The target is a FimV C-terminal domain-containing protein from Burkholderiales: MSNPTPDALHDAMGRQLFAQLEALPGSRRLKPEQLEVIYSLAYAHVVQNQHAQALPIFAFLVQYGPTRRHYLAGLALCLHAGGRFDEAVNMHSLALVLFPEHLEPALHMAESLAAKGDIDAARHLLKQVVATDTPELSARAATLLERLARREEATT

The starting design is a 74-residue helical minibinder: DSLERVEEAFENLARLLIEYIESMLTGDSSFDHDEFLERFSESYDDVLEVVDESDDDSSVIAFFRALARALRAA

Folding the sequences together gives this model.
């Protein structure tokens, strides 16, 4: 997080998008506690490996709570589980834009990139996470990066 | 007004999801999940048309475009 010009522009765009989403009439239609009840329903489907059933519920949650990080994460999880890797990457990117201090989506994004065959992009993203000042995430990123290197050697 | 049309299309889609949520909360075992998914997918095709035809380049429209595409069956 020491690249000031591109990161500063990215952060400003993310803060503007966050404020615009918070201001939408849809974002005020349901109370946070109502959304959390619906979230527990979607999560129940996920723990039963029923990702196709959970996906539209997470989409509803993102529509009515677009600045709730765990709703975006749940949607991306269901997309990835369904083999919809491009869409999962897009949702992780949105989560990183909206919540720049929460880098766990970068790990999941790299997994989706690798699953769709974009190994170079996955390695590039993981190297950036390794370089962060977040020891747990950095260690997880290094492990994934090593696994990708082994996979590429096996296929070359 | 591009945003207004997108929001209205998503509102129409949400009405179908409310049926699903109500069936789950009331324990309606007669709910036809496959029929619901078909109706929901058709409604998402309508949402995709509205968001793809928008020439509004705002970040909010891009957000809704990404959301719509995430939900369409490939």
């Amino acid at each position: 997080m020491s690249n000031p010009t591109p990161d500063a522009l990215h952060d400003a765009m993310g803060r503007q998008l966050f404020a615009q989403l918070e201001a939408l009439p849809g974002s005020r239609r349901l109370k946070p506690e109502q959304l959390e009840v619906i979230y527990s329903l979607a999560y129940a489907h996920v723990v039963q490996n029923q990702h196709a059933q959970a996906l539209p519920i997470f989409a509803f949650l993102v529509q009515y709570g677009p600045t709730r990080r765990h709703y975006l994460a749940g949607l991306a999880l269901c997309l990835h589980a369904g083999g919809r890797f491009d869409e999962a990457v897009n949702m992780h990117s949105l989560a990183l834009v909206l919540f720049p201090e929460h880098l766990e989506p970068a790990l999941h994004m790299a997994e989706s990139l690798a699953a769709k065959g974009d190994i170079d992009a996955a390695r590039h993203l993981l190297k950036q996470v390794v370089a962060t000042d977040t020891p747990e995430l950095s260690a997880r990123a290094a492990t994934l990066l090593e696994r990708l290197a082994r996979r590429e050697e096996a296929t070359t | 007004d591009s945003l207004e049309r997108v929001e209205e299309a998503f509102e129409n889609l949400a009405r179908l999801l409310i049926e699903y949520i109500e069936s789950m909360l009331t324990g309606d075992s007669s709910f036809d999940h496959d029929e619901f998914l078909e109706r929901f997918s058709e409604s998402y095709d309508d949402v995709l048309e509205v968001v793809d035809e928008s020439d509004d380049d705002s970040s909010v429209i891009a957000f809704f475009r990404a959301l719509a595409r995430a939900l369409r069956a490939a």

The site is largely helical and hydrophobic. The binder's first helix lies against target residues Ile38, Leu41, Pro56, Phe60 and Tyr64, while its third meets Leu17, Leu21, Ala59, Val62 and Leu79. The target's Arg29, Gln63 and Arg84 offer polar contacts. All structures and effects on binding here are computed, so they are presumably reasonable guesses but are not measurements.

## Round 1: Positions 70 and 73

Does Ala70Ile/Ala73Asn improve the binder's predicted affinity? No, it drops. In the third helix, Ala70 rests against the target's Leu79 and hydrogen-bonds through its backbone to Arg84, which the binder's Ala73 only grazes. The variant cannot be placed reliably. Isoleucine may crowd this close approach, but the pair does not separate the mutations' effects.

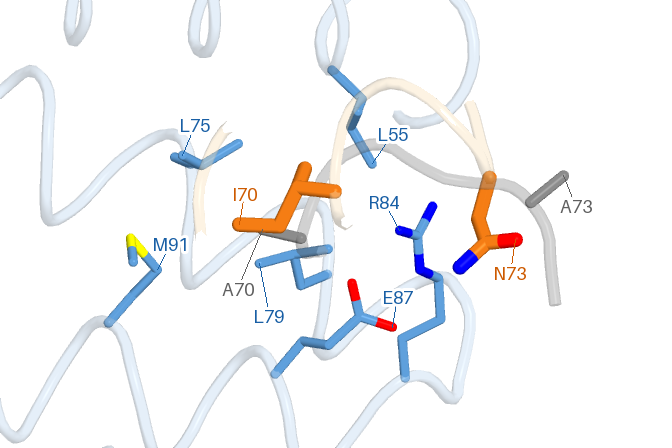
Ala70Ile/Ala73Asn near the target's Leu79, Arg84 and Glu87, with old side chains gray, new ones orange and target residues blue. Dashes in these pictures mark polar contacts in a single prediction; some don't hold up in repeat predictions, and the text doesn't count them.

## Round 2: Positions 21 and 69

Would Ile21Val/Arg69Pro be expected to bind less well than the working design, still the starting sequence? Yes, less well. Ile21, in the first helix, sits against the target's Ile38 and Phe60, and Arg69, in the third, makes a backbone hydrogen bond to Arg84. No dependable pose emerges. Valine shortens a hydrophobic contact and proline tends to disrupt helices, so either could be responsible.

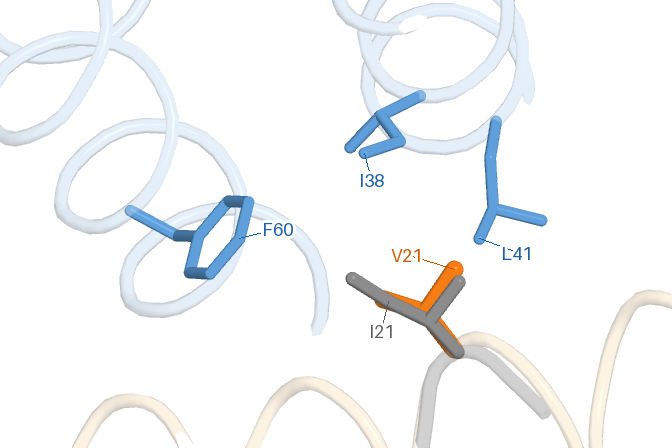
Ile21Val, laid onto the earlier pose, beside the target's Ile38, Leu41 and Phe60.

## Round 3: Positions 18 and 71

Suppose Ile18Asp/Leu71Phe were introduced. What would happen to binding? It is predicted to weaken, and the pose becomes uncertain. Ile18 has no consistent target contact, while Leu71 touches the target's Ala59. Aspartate might destabilize the binder's first helix, or the larger ring might fit poorly.

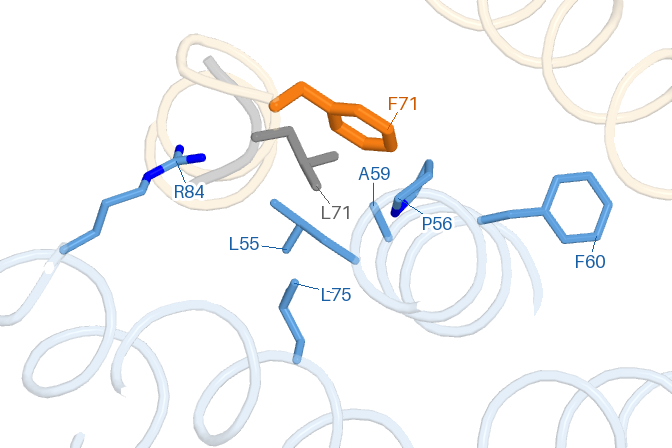
Leu71Phe near the target's Pro56, Ala59 and Phe60.

## Round 4: Positions 10 and 69

Is Phe10Leu/Arg69Ser worth synthesizing for tighter binding? No, it is predicted to bind worse. Phe10 leans on the target's Gln63 and hydrogen-bonds to it through the backbone, and Arg69 makes its backbone bond to Arg84. Both bonds could in principle survive a change of side chain, and without a trustworthy pose the cause stays open.

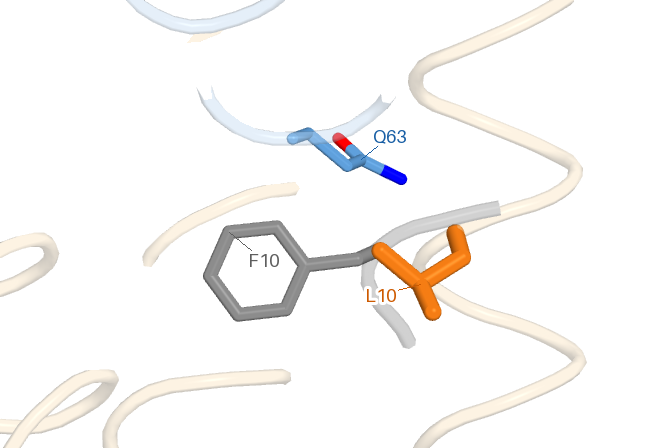
Phe10Leu, laid onto the earlier pose, beside the target's Gln63.

## Round 5: Position 74

What is the predicted binding consequence of Ala74Met? Improvement. Neither alanine nor the longer, flexible methionine at the binder's tip holds a lasting contact with the target, so the contacts do not explain the gain. Ala74Met enters the working design.

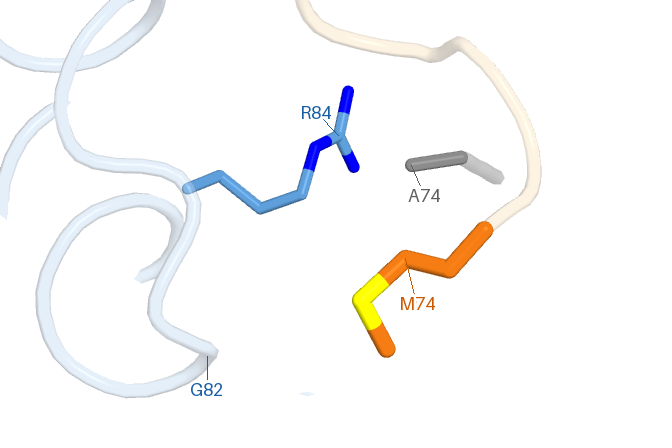
Ala74Met with the target's Gly82 and Arg84.

## Round 6: Position 21

Does Ile21Met raise the predicted affinity? No, it falls. Isoleucine fits against the target's Ile38 and Phe60, whereas methionine leaves the binder without a settled pose. Both are hydrophobic, so shape probably matters: this spot may suit isoleucine's size and branching better than a long, flexible chain.

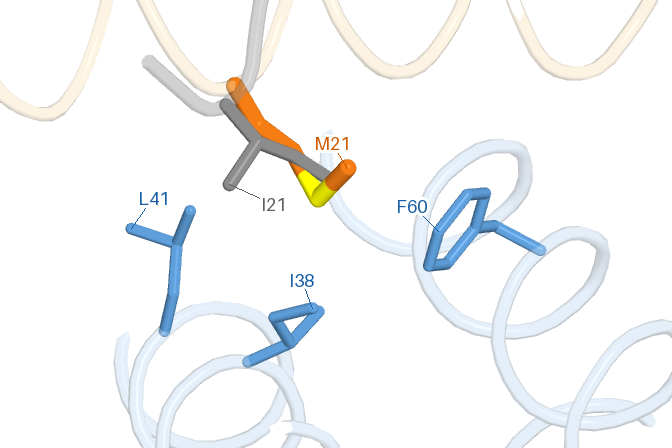
Ile21Met beside the target's Ile38, Leu41 and Phe60.

## Round 7: Positions 37 and 67

Would Leu37Tyr/Leu67Gln be expected to bind less well than the working design? Yes, much less well. Leu37, in the second helix, has no regular target contact, but Leu67 nestles among the target's Ala59, Val62 and Gln63. The variant has no convincing pose. Burying a polar amide there is plausibly costly, though tyrosine could also disturb the binder's fold.

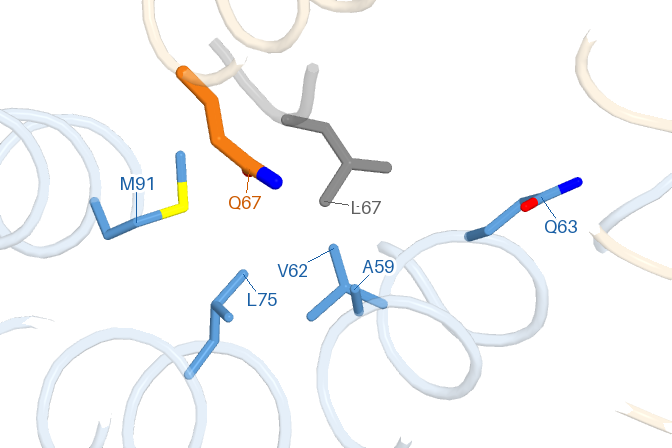
Leu67Gln, laid onto the earlier pose, among the target's Ala59, Val62 and Gln63.

## Round 8: Position 70

Suppose Ala70Ile were introduced alone. What would happen to binding? It is predicted to weaken sharply. Alanine's contacts with the target's Leu79 and Arg84 give way to an uncertain pose. With the mutation isolated, the likely reading is that the helix lies too close to the target here to admit a bulky, branched side chain.

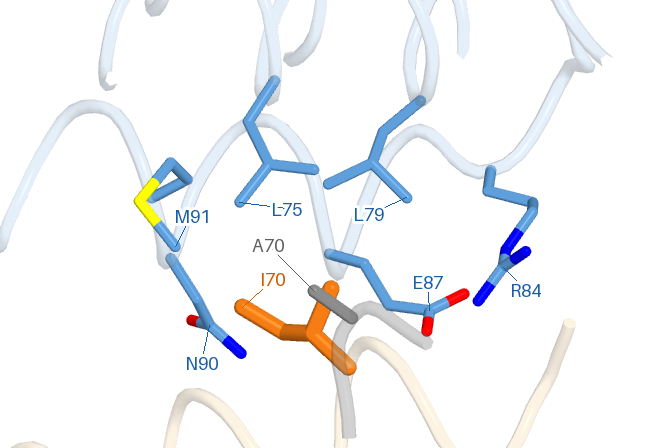
Ala70Ile near the target's Leu75, Leu79 and Arg84.

## Round 9: Positions 10 and 59

Is Phe10Leu/Ser59Leu worth making for tighter binding? No, its predicted binding is weaker. Leu10 retains phenylalanine's contacts with the target's Gln63. In the third helix, Leu59 keeps serine's contact with the target's Leu17 and adds Met13, while the binder's Phe63 gains the target's Leu72. These contacts do not account for the decline, although Phe10Leu also features in round 4's loss.

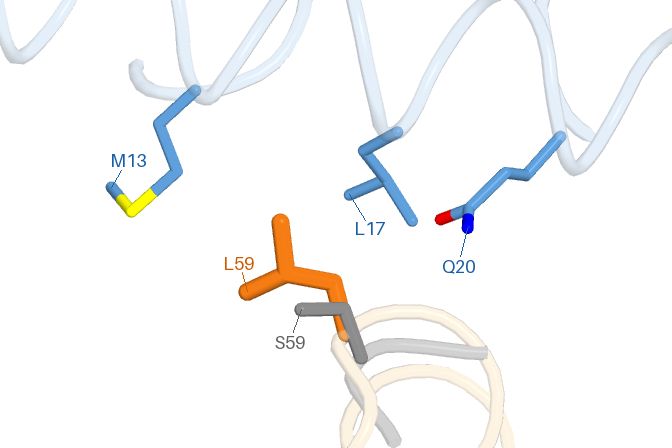
Ser59Leu beside the target's Met13, Leu17 and Gln20.

## Round 10: Positions 17 and 66

How would you sum up the predicted effect of Leu17Phe/Ala66Asp on binding? A steep decline. The binder's Leu17 lies on the target's Pro56 and Phe60, and Ala66 just brushes Met91. The variant finds no reliable placement. A larger ring could crowd the first patch, and a charge could be unwelcome beside methionine.

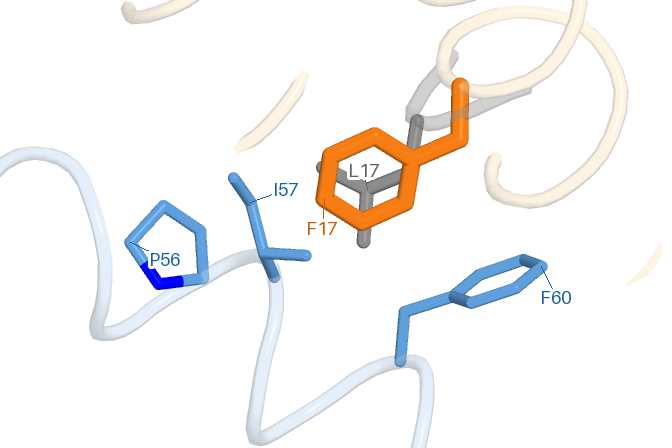
Leu17Phe, laid onto the earlier pose, beside the target's Pro56, Ile57 and Phe60.

## Round 11: Positions 15 and 69

Does Arg15Asp/Arg69Ser improve the predicted affinity? Yes, greatly. Arg15, in the first helix, has no steady partner, whereas Asp15 forms a salt bridge with the target's Arg29. Ser69 preserves the backbone bond to Arg84, and the binder's Ala70 gains contact with Leu75. Removing positive charges near target arginines probably helps. The salt bridge is an attractive explanation, but neither mutation is tested alone. Both join the working design.

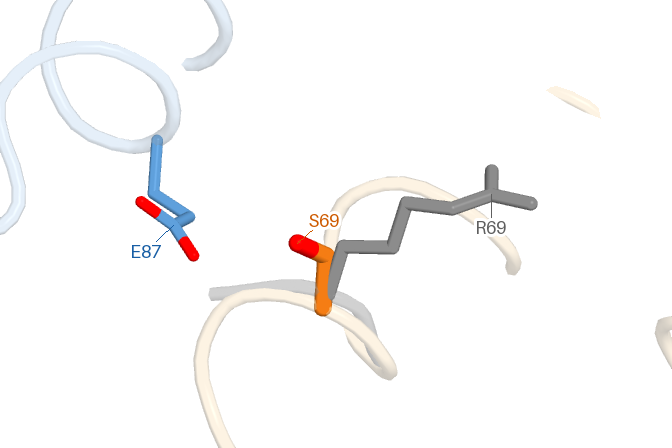
Arg69Ser beside the target's Glu87.

## Round 12: Position 14

Would Ala14Ile be expected to bind less well than the working design? Yes, far less well. Ala14 tucks the first helix against the target's Phe60 and Tyr64, and with isoleucine no credible pose remains. As at position 70, a small side chain probably allows a close approach that a branched one obstructs.

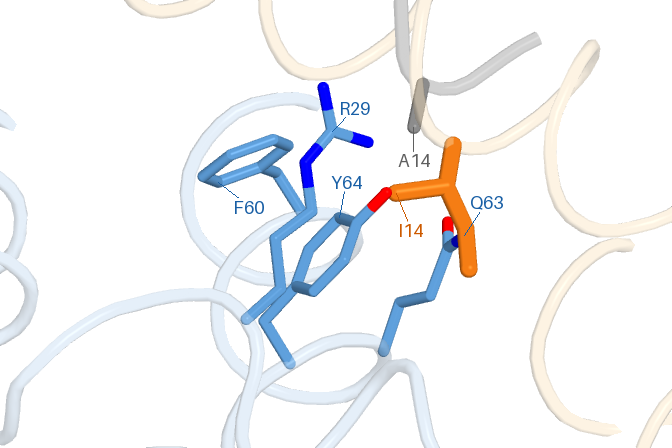
Ala14Ile, laid onto the earlier pose, among the target's Arg29, Phe60, Gln63 and Tyr64.

## Round 13: Positions 59 and 73

Suppose Ser59Leu/Ala73Asn were introduced. What would happen to binding? It is predicted to improve. Where serine touches only the target's Leu17, leucine also reaches Met13, extending the hydrophobic contact. Position 73, in the binder's tail, has no stable contact before or after. The same leucine contacts accompany a loss in round 9, so the partner mutation or the background evidently matters. Both mutations are carried forward.

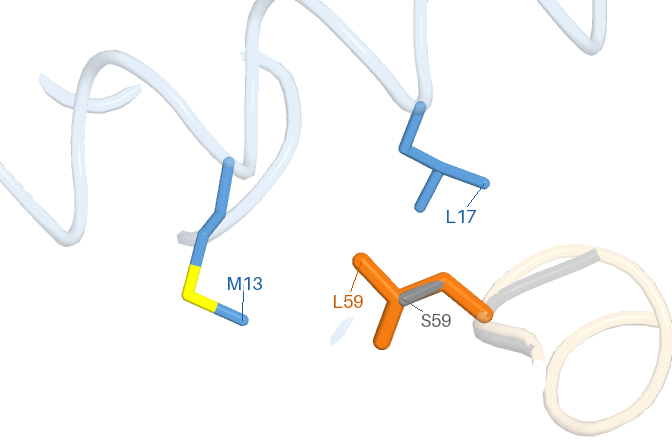
Ser59Leu beside the target's Met13 and Leu17.

## Round 14: Positions 17 and 24

Is Leu17Gly/Met24Leu worth synthesizing for tighter binding? Yes, the prediction favors it. Glycine gives up leucine's packing on the target's Pro56 and Phe60, only skimming Phe60 and Tyr64. The binder's Leu24 keeps methionine's contacts with Leu41 and Ile57 but loses His45.

Contacts shift along the first helix. The binder's Glu7 takes over from Leu3 against the target's Leu24, and Glu11 gains contact with Pro25 and a hydrogen bond to the backbone of Gly26. The binder's Phe10 and Ala14 stop packing against Gln63 and Phe60, respectively. Removing bulk may let the helix settle differently, though the credit cannot be divided. The working design takes both mutations.

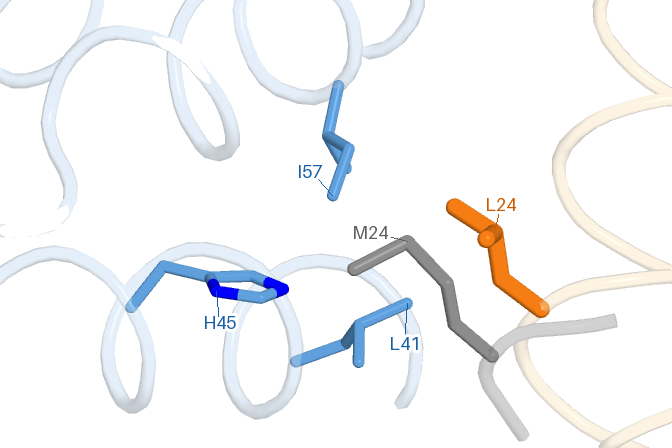
Met24Leu beside the target's Leu41, His45 and Ile57.

## Round 15: Position 71

What predicted effect does Leu71Phe have on binding? Negligible. Either side chain rests on the target's Ala59 and Phe60. The binder's Ile18 gains Leu30 and its Tyr20 gains Phe60, while its Leu25 loses Leu41, perhaps an even trade. This casts suspicion on Ile18Asp in round 3, although the background has changed. Leu71 stays.

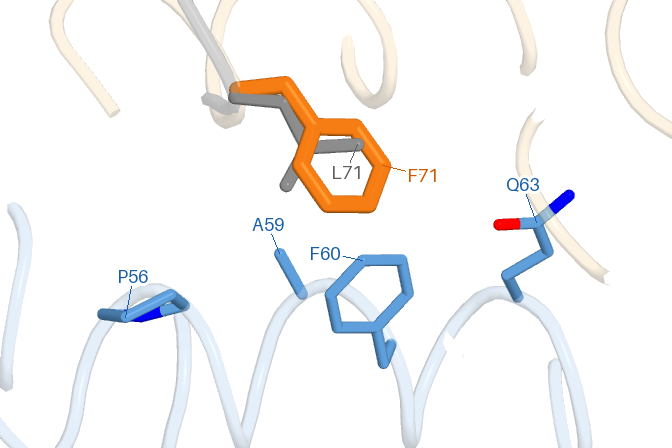
Leu71Phe near the target's Pro56, Ala59, Phe60 and Gln63.

## Round 16: Positions 10 and 70

Does Phe10Leu/Ala70Ile improve the predicted affinity? No, it drops steeply. In the working design, Phe10 makes a backbone bond to the target's Gln63, and Ala70 touches Leu75 and bonds to Arg84. The variant has no dependable pose. Given round 8, crowding at position 70 could be enough to explain this, and neither mutation is kept.

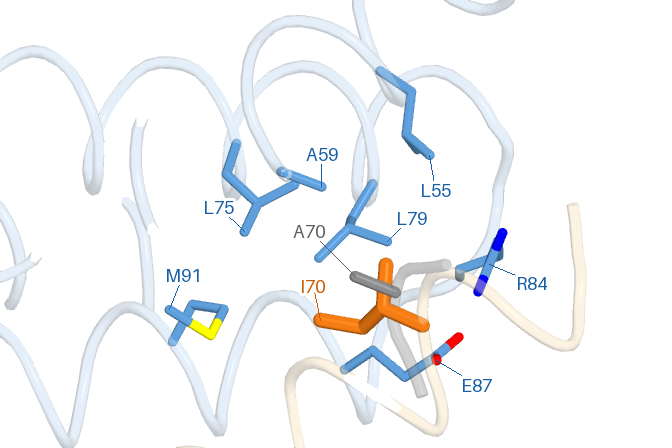
Ala70Ile among the target's Leu75, Leu79, Arg84 and Met91.

## What the target favors

The best design comes from round 14 and carries Arg15Asp/Leu17Gly/Met24Leu/Ser59Leu/Arg69Ser/Ala73Asn/Ala74Met. It has a confidently modelled interface and is predicted to bind far better than the start.

Its sequence is: DSLERVEEAFENLADLGIEYIESLLTGDSSFDHDEFLERFSESYDDVLEVVDESDDDSLVIAFFRALASALRNM

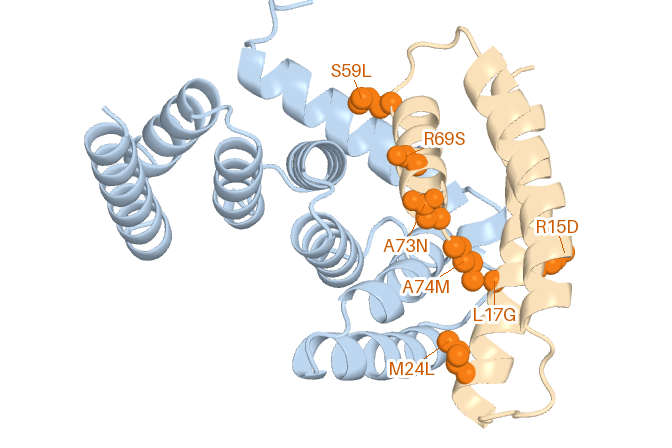
The final complex, with the target pale blue, the binder pale orange and side chains that differ from the start as orange spheres.

The predictions favor a hydrophobic center. On the first helix, the binder's Ile21 meets the target's Ile38 and Phe60, and its Leu24 meets Leu41 and Ile57. On the third, Leu59 covers the target's Met13 and Leu17, while Phe63 and Leu67 gather around Val62. Position 71 accepts leucine or phenylalanine against Ala59 and Phe60, and Met74 ends up against Pro56 and Phe60.

Around that center, they favor matched polar groups. The binder's Glu11 and Asp15 pair with the target's Arg29, its Ser69 and Arg72 engage Glu87, and its backbone bonds to Gln63, Tyr64 and Arg84.

The clearest predicted preferences are for alanine over isoleucine at binder positions 14 and 70, and isoleucine over methionine at 21. Evidence from paired mutations more tentatively favors keeping Phe10 and a small residue at 17, and avoiding aspartate at 18 or 66, glutamine at 67 and proline at 69.